Designing a small binder for the UPF0102 protein TAGGR_1380

How does a binder grip a surface that is both greasy and charged? This site on the bacterial protein TAGGR_1380 mixes leucines and aromatic rings with lysines, so a partner must cover nonpolar surface while leaving charged groups access to water or polar partners. All structures and binding effects here come from computation, not measurement.

The target sequence: MGRIDTGKEGEKLAIDYLLARGYKILEKNFRTNFGEIDIIAKHGKYIVIIEVKRRISENFGSPEIAVNQRKQEKLKKLALYYLCKLGKDYPVRFDVIAIKDKQIVHIENAFY

The starting binder, a 64-residue miniprotein: MFEVRLDKKKNLVIVFDPNGKEYKFKVSKKAIKEVEKILKSSGSISSRERMRKVMKVLIENPIQ

Modelled complex:
Amino acid sequence: MGRIDTGKEGEKLAIDYLLARGYKILEKNFRTNFGEIDIIAKHGKYIVIIEVKRRISENFGSPEIAVNQRKQEKLKKLALYYLCKLGKDYPVRFDVIAIKDKQIVHIENAFY
Amino acid sequence: MFEVRLDKKKNLVIVFDPNGKEYKFKVSKKAIKEVEKILKSSGSISSRERMRKVMKVLIENPIQ
């Protein structure tokens, strides 16, 4: 019963976590033919590109929550596209939110 | 400022952000032609709007 919409449940946990910490949510599930971004948010001066790692069956650790190089390249290109839509320049930050058993680990600047 | 270079032989569009960081997009010949048209348009649109149009073509027409 509770397994339906588990992806949405994880995403909601991440959104609630971010809102509680002063983030402004700009996009959820930003999808293009090129790829998708789970969450785009603004925090202070930064546009923050957030990858949500859900249903982690492994213990939390840097290798298990890492974003592989191919995904990193894709996210950076999507971020560039999103910045071009905005009316001014913003610094960009790439974060990971990892969720296991409703626990959240938020890695700021997970990659560059 | 953003910079765009075309490598028509390799079907690549290469975008440089203001910090000089390079982003390579493998695209179709059709997409190359569309980008070229946007880059050759002069005058009435801002550099940022031109880049938005270029990026839209690249993102909406991926090869892989």

At the start, the binder's third strand lays Tyr23 and Phe25 against a target helix bearing Lys76, Lys77 and Leu80. The binder's second helix runs from Arg48, near the target's Asp89, through Met55 to Ile59, beside the target's Phe34. Each trial mutates the current lead, the best design so far, and is compared with it.

What happens if valine 15 goes to glutamate, lysine 24 to glutamate and methionine 55 to tryptophan? The design ranks far worse, with no reliable placement on the target. The binder's Val15 and Met55 both touched the target's Leu80, so new charge or bulk there may be unwelcome, but the mutations cannot be judged separately.

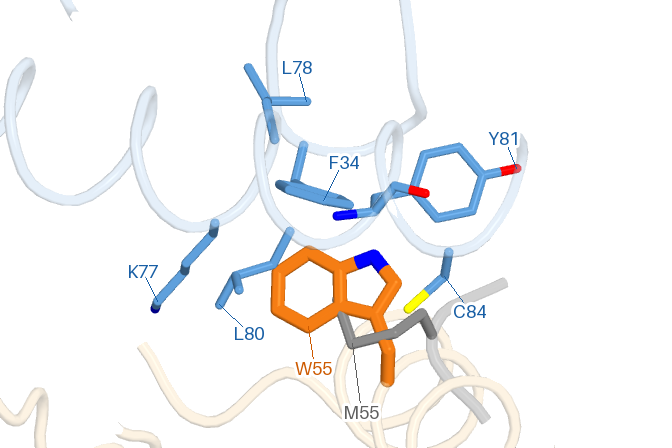
Methionine 55 to tryptophan near the target's Leu80, Tyr81 and Cys84, with the old side chain gray, the new one orange and target residues blue. In every panel, a dashed line is a polar contact in that particular model; only those that persist from model to model count as bonds in the text.

How does proline 62 to asparagine, in the binder's tail, fare? It scores below the current lead. Proline rested on the target's Asn33 and Phe34, whereas asparagine reaches only Phe34, and the binder's Ile59 loses its backbone hydrogen bond to that residue. The rigid proline ring probably helps hold this stretch in place.

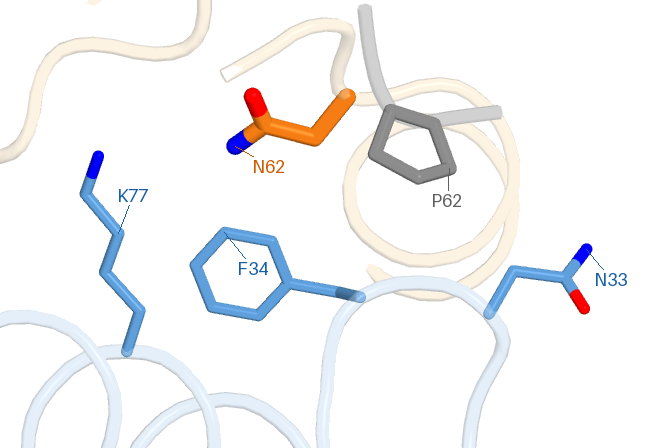
Proline 62 to asparagine beside the target's Asn33 and Phe34.

What about isoleucine 59 to tryptophan, in the second helix? The predicted effect is strongly negative. Isoleucine nestled among the target's Thr32, Phe34, Leu78 and Tyr81. Tryptophan loses Thr32 and the backbone bond to Phe34, and the whole binder shifts, suggesting that the double ring is too large for this hollow.

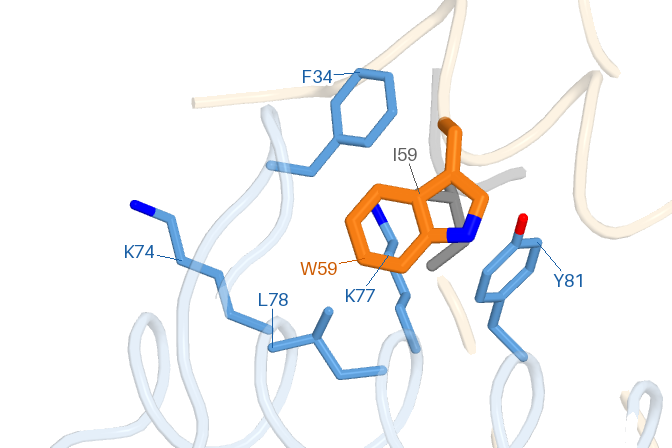
Isoleucine 59 to tryptophan with the target's Phe34, Leu78 and Tyr81.

Next door, what does glutamate 60 to aspartate do? It ranks better, and this design becomes the current lead. The backbone hydrogen bond to the target's Asn33 persists, while the binder's Phe25 gains the target's Phe34 and its Met55 loses the target's Cys84. The shorter acid may let the binder settle differently, though the contacts give no clear cause.

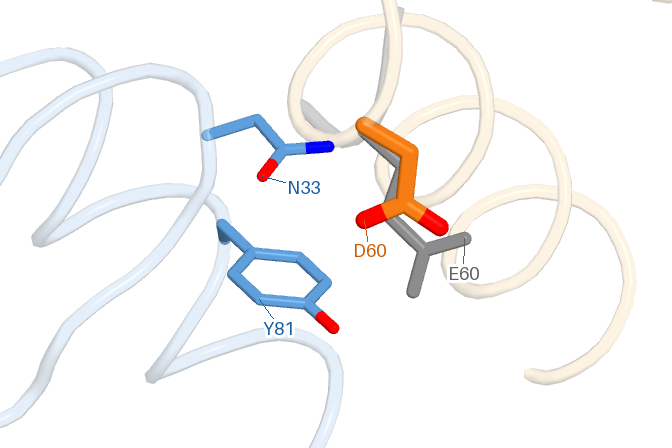
Glutamate 60 to aspartate near the target's Asn33 and Tyr81.

Now take valine 15 to isoleucine, aspartate 17 to tyrosine and phenylalanine 25 to leucine: where does that land? Far behind in the prediction, with no trustworthy pose. The first two enlarge strand residues near the target's Leu80, and the third removes a ring that lay on its Phe34 and Lys77. Any of them could be responsible.

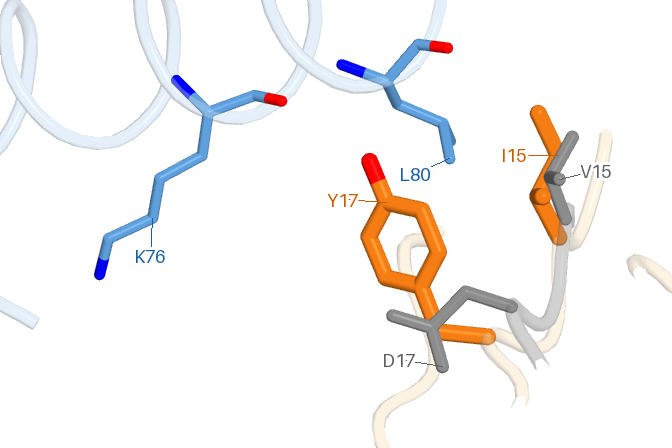
Aspartate 17 to tyrosine and valine 15 to isoleucine near the target's Lys76 and Leu80.

What comes of aspartate 17 to threonine alone? The predicted effect is negative. Both side chains merely graze the target's Leu80. Elsewhere, the binder's Arg48 leaves the target's Lys88, but its Met55 regains the target's Cys84, so the contacts do not readily explain the decline.

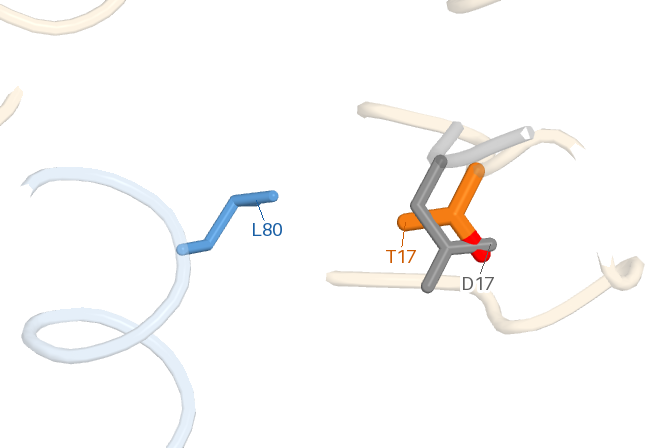
Aspartate 17 to threonine beside the target's Leu80.

How about aspartate 17 to glutamate with phenylalanine 25 to valine and methionine 51 to serine? The design scores far below the current lead, and its position is uncertain. Phe25 covered the target's Phe34 and Lys77, and Met51 its Cys84. Shrinking both plausibly removes too much nonpolar surface.

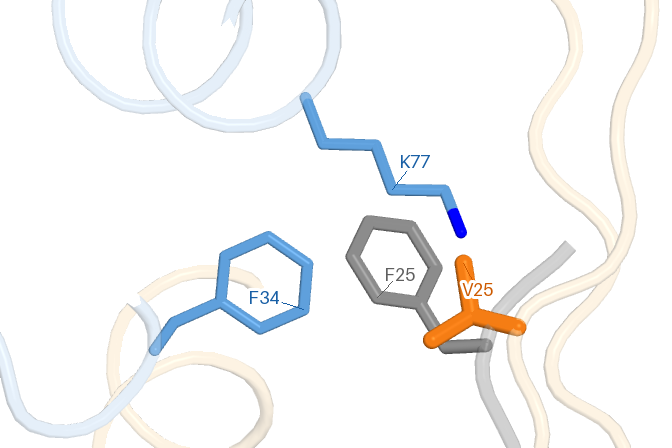
Phenylalanine 25 to valine with the target's Phe34 and Lys77.

Where do proline 18 to lysine, phenylalanine 25 to isoleucine and isoleucine 59 to glutamine leave the binder? It ranks far worse, without a dependable docking. Pro18 had no lasting contact, but the other two flanked the target's Phe34. Losing a ring and putting a polar amide in a greasy hollow are both plausible causes.

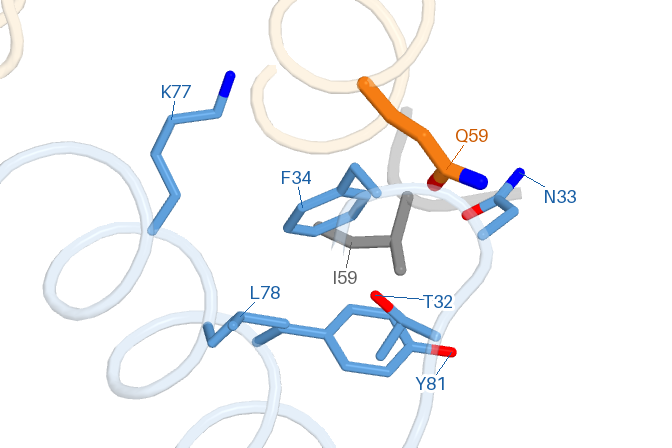
Isoleucine 59 to glutamine among the target's Thr32, Phe34, Leu78 and Tyr81.

What follows from phenylalanine 25 to aspartate, arginine 48 to methionine and methionine 55 to tyrosine? A large negative effect is predicted, and no convincing complex forms. The trial removes the ring at 25 and Arg48's means of forming a salt bridge with the target's Asp89, while adding bulk against its Leu80 and Tyr81. Their shares are unknown.

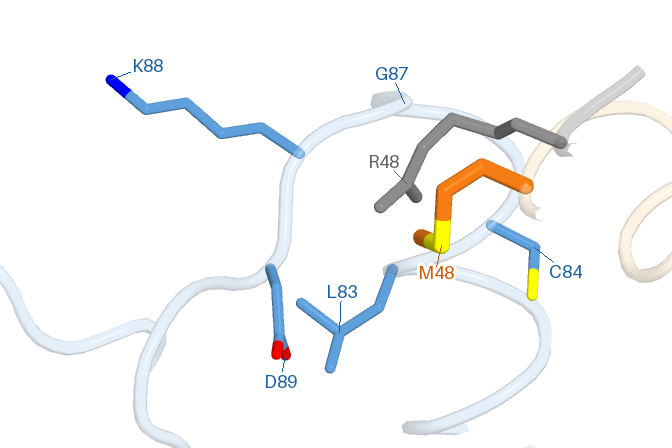
Arginine 48 to methionine near the target's Gly87, Lys88 and Asp89.

At the start of the chain, how does phenylalanine 2 to methionine do? It comes out ahead in the prediction and is carried forward. Methionine touches the target's Leu80 and Cys84, just as the ring did, while the binder's Arg48 slips off the target's Lys88. A flexible side chain may fit this patch more easily, although no new contact shows it.

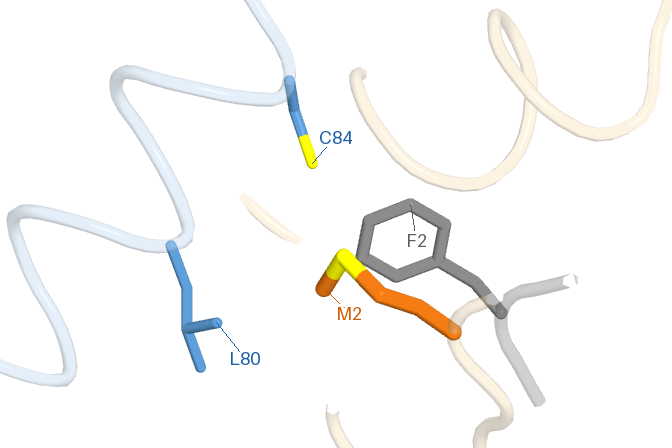
Phenylalanine 2 to methionine against the target's Leu80 and Cys84.

What is the result of tyrosine 23 to tryptophan, arginine 48 to isoleucine and proline 62 to glutamate? The design ranks far worse. Trp23 keeps tyrosine's partners, and Glu62 forms a salt bridge with the target's Lys77. However, position 48 loses its bridge to the target's Asp89, and the target's Phe34 loses both the binder's Phe25 and the backbone bond from its Ile59. A new ion pair does not guarantee a better design.

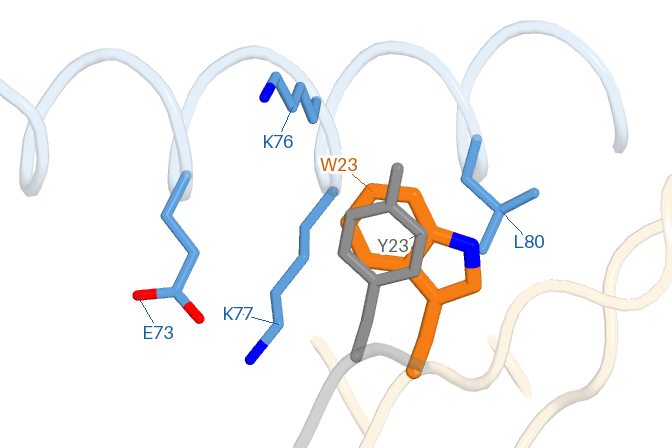
Tyrosine 23 to tryptophan with the target's Lys76, Lys77 and Leu80.

And tyrosine 23 to tryptophan with phenylalanine 25 to aspartate and aspartate 60 to threonine? This scores far below the current lead. Asp25 pairs with the target's Lys77 but abandons its Phe34, Trp23 misses its Lys76, and Thr60 no longer bonds to its Asn33. The backbone bonds from binder positions 24 and 59 also vanish, so charge pairing appears to be poor compensation.

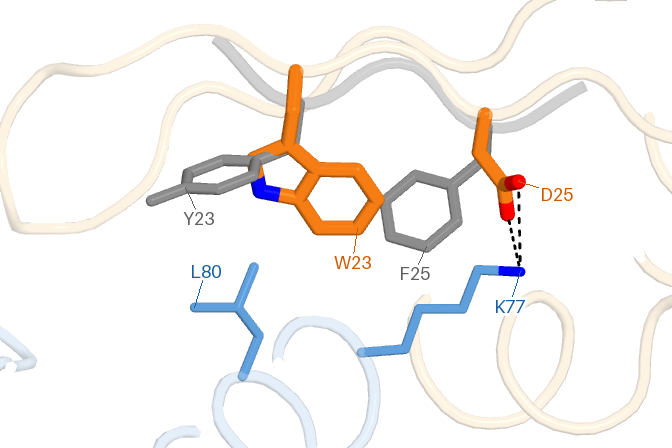
Tyrosine 23 to tryptophan and phenylalanine 25 to aspartate near the target's Lys77 and Leu80.

What does phenylalanine 25 to methionine do by itself? The predicted effect is strongly negative. Methionine keeps the target's Lys77 but trades its Phe34 for its Leu80. The binder shifts, and its Tyr23 comes away from the target's Lys77. Since only one residue changes, this suggests that the position needs phenylalanine's shape as well as its nonpolar character.

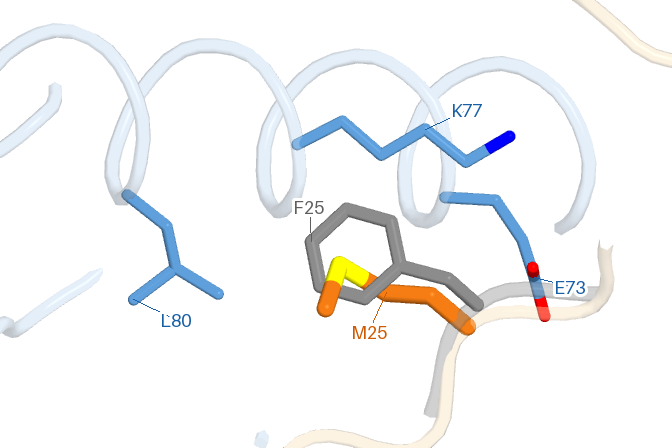
Phenylalanine 25 to methionine near the target's Lys77 and Leu80.

How do proline 18 to threonine, lysine 24 to proline and isoleucine 32 to leucine fare together? They score above the current lead, and all are kept. Thr18 just brushes the target's Asp89, Pro24 retains the backbone hydrogen bond to its Lys77, and Leu32, in the binder's first helix, makes no sustained target contact. Stiffening the strand or removing a positive charge might help, but the contacts scarcely change and no single mutation can be credited.

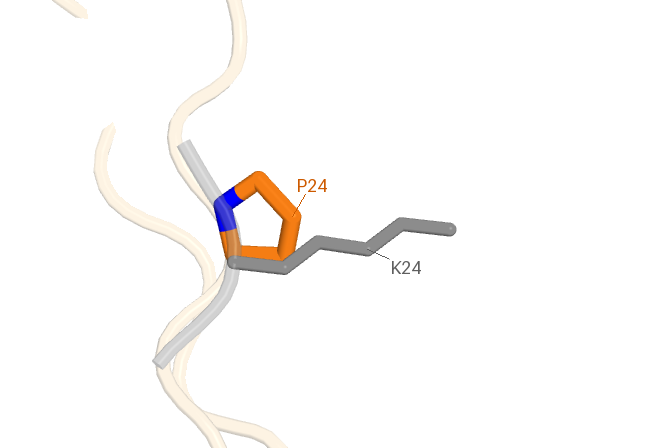
Lysine 24 to proline, with no target residue near enough to be drawn.

What happens with arginine 48 to glycine? The ranking is essentially unchanged, so the current lead keeps its arginine. By now Arg48 bonds to the backbone of the target's Gly87 instead of pairing with its Asp89. Glycine gives up that bond, and the binder's Met55 loses the target's Cys84. Arginine's contact at this edge apparently contributes little.

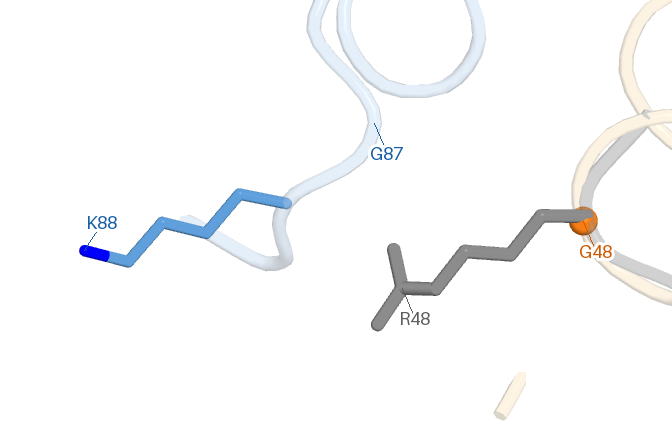
Arginine 48 to glycine beside the target's Gly87 and Lys88.

What of tyrosine 23 to phenylalanine, leucine 58 to phenylalanine and isoleucine 59 to valine? The design falls far behind in the prediction and cannot be placed with confidence. Position 23 loses a hydroxyl, position 58 grows where it only skimmed the target's Phe34, and position 59 shrinks within its hollow. Conservative substitutions can be costly together, though which matters here is unresolved.

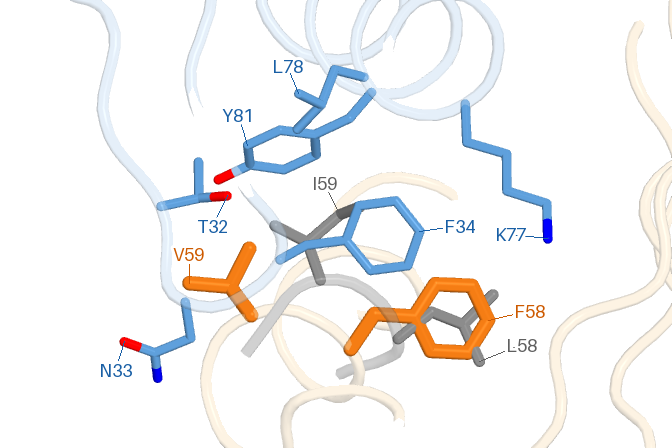
Isoleucine 59 to valine and leucine 58 to phenylalanine near the target's Phe34, Leu78 and Tyr81.

How does the binder respond to phenylalanine 25 to tyrosine, lysine 56 to glutamate and aspartate 60 to glutamate? It ranks far worse. Glu56 settles against the target's Tyr81, which lysine hardly reached, but Tyr25 loses its Phe34 and Glu60 its Asn33. The binder's Tyr23 and Pro24 also let go of the target's Lys77. The hydroxyl at 25 may not fit, though undoing the earlier gain at 60 could also contribute.

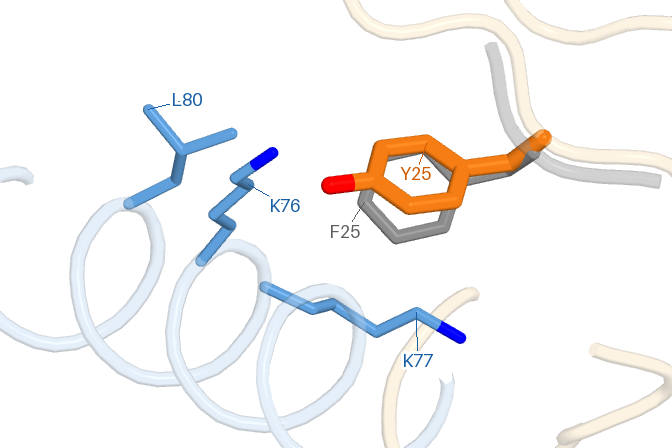
Phenylalanine 25 to tyrosine with the target's Lys76, Lys77 and Leu80.

What about tyrosine 23 to lysine? It scores far below the current lead. Lysine still lies along the target's Lys76 and Leu80 but misses its Lys77, and the binder's Ile59 loses the target's Leu78. A broad ring can cover the carbon stems of lysines, whereas another lysine offers less surface and probably meets repulsion.

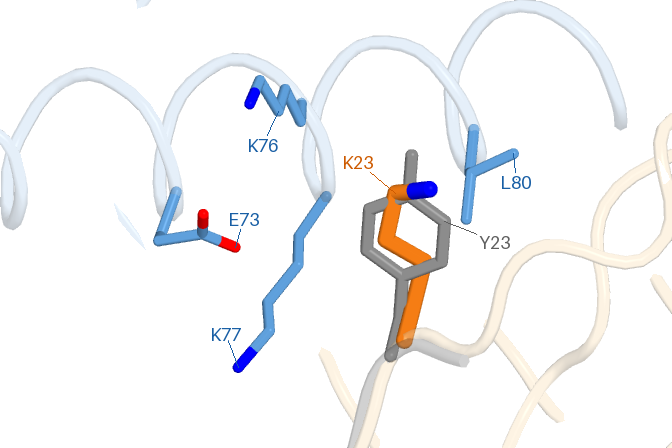
Tyrosine 23 to lysine among the target's Lys76, Lys77 and Leu80.

The best design overall carries phenylalanine 2 to methionine, proline 18 to threonine, lysine 24 to proline, isoleucine 32 to leucine and glutamate 60 to aspartate. It ranks far better than the start, and its interface is predicted with confidence.

Its sequence: MMEVRLDKKKNLVIVFDTNGKEYPFKVSKKALKEVEKILKSSGSISSRERMRKVMKVLIDNPIQ

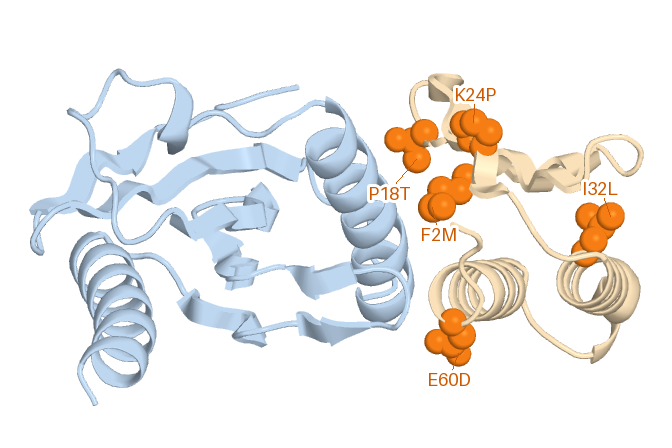
The final complex, with the target pale blue, the binder pale orange and side chains that differ from the start as orange spheres.

So what does this target want? The predictions favor a closely fitted nonpolar center. On the binder's strand, that means tyrosine at 23 across the target's Lys76, Lys77 and Leu80, and phenylalanine at 25 between its Lys77 and Phe34. On the binder's helix, it means compact, branched isoleucine at 59 among the target's Thr32, Phe34, Leu78 and Tyr81. Methionines at binder positions 2, 51 and 55 cover the target's surface around Cys84, although only position 2 is tested alone.

Around that center, the predictions favor short aspartate at 60 and rigid proline at 62 beside the target's Asn33, with backbone hydrogen bonds to its Asn33, Phe34 and Lys77 intact. Position 48 appears tolerant. They argue against bulk at 59, positive charge at 23, replacing the phenylalanine at 25, and seeking salt bridges to the target's Lys77 at the expense of contact with its Phe34.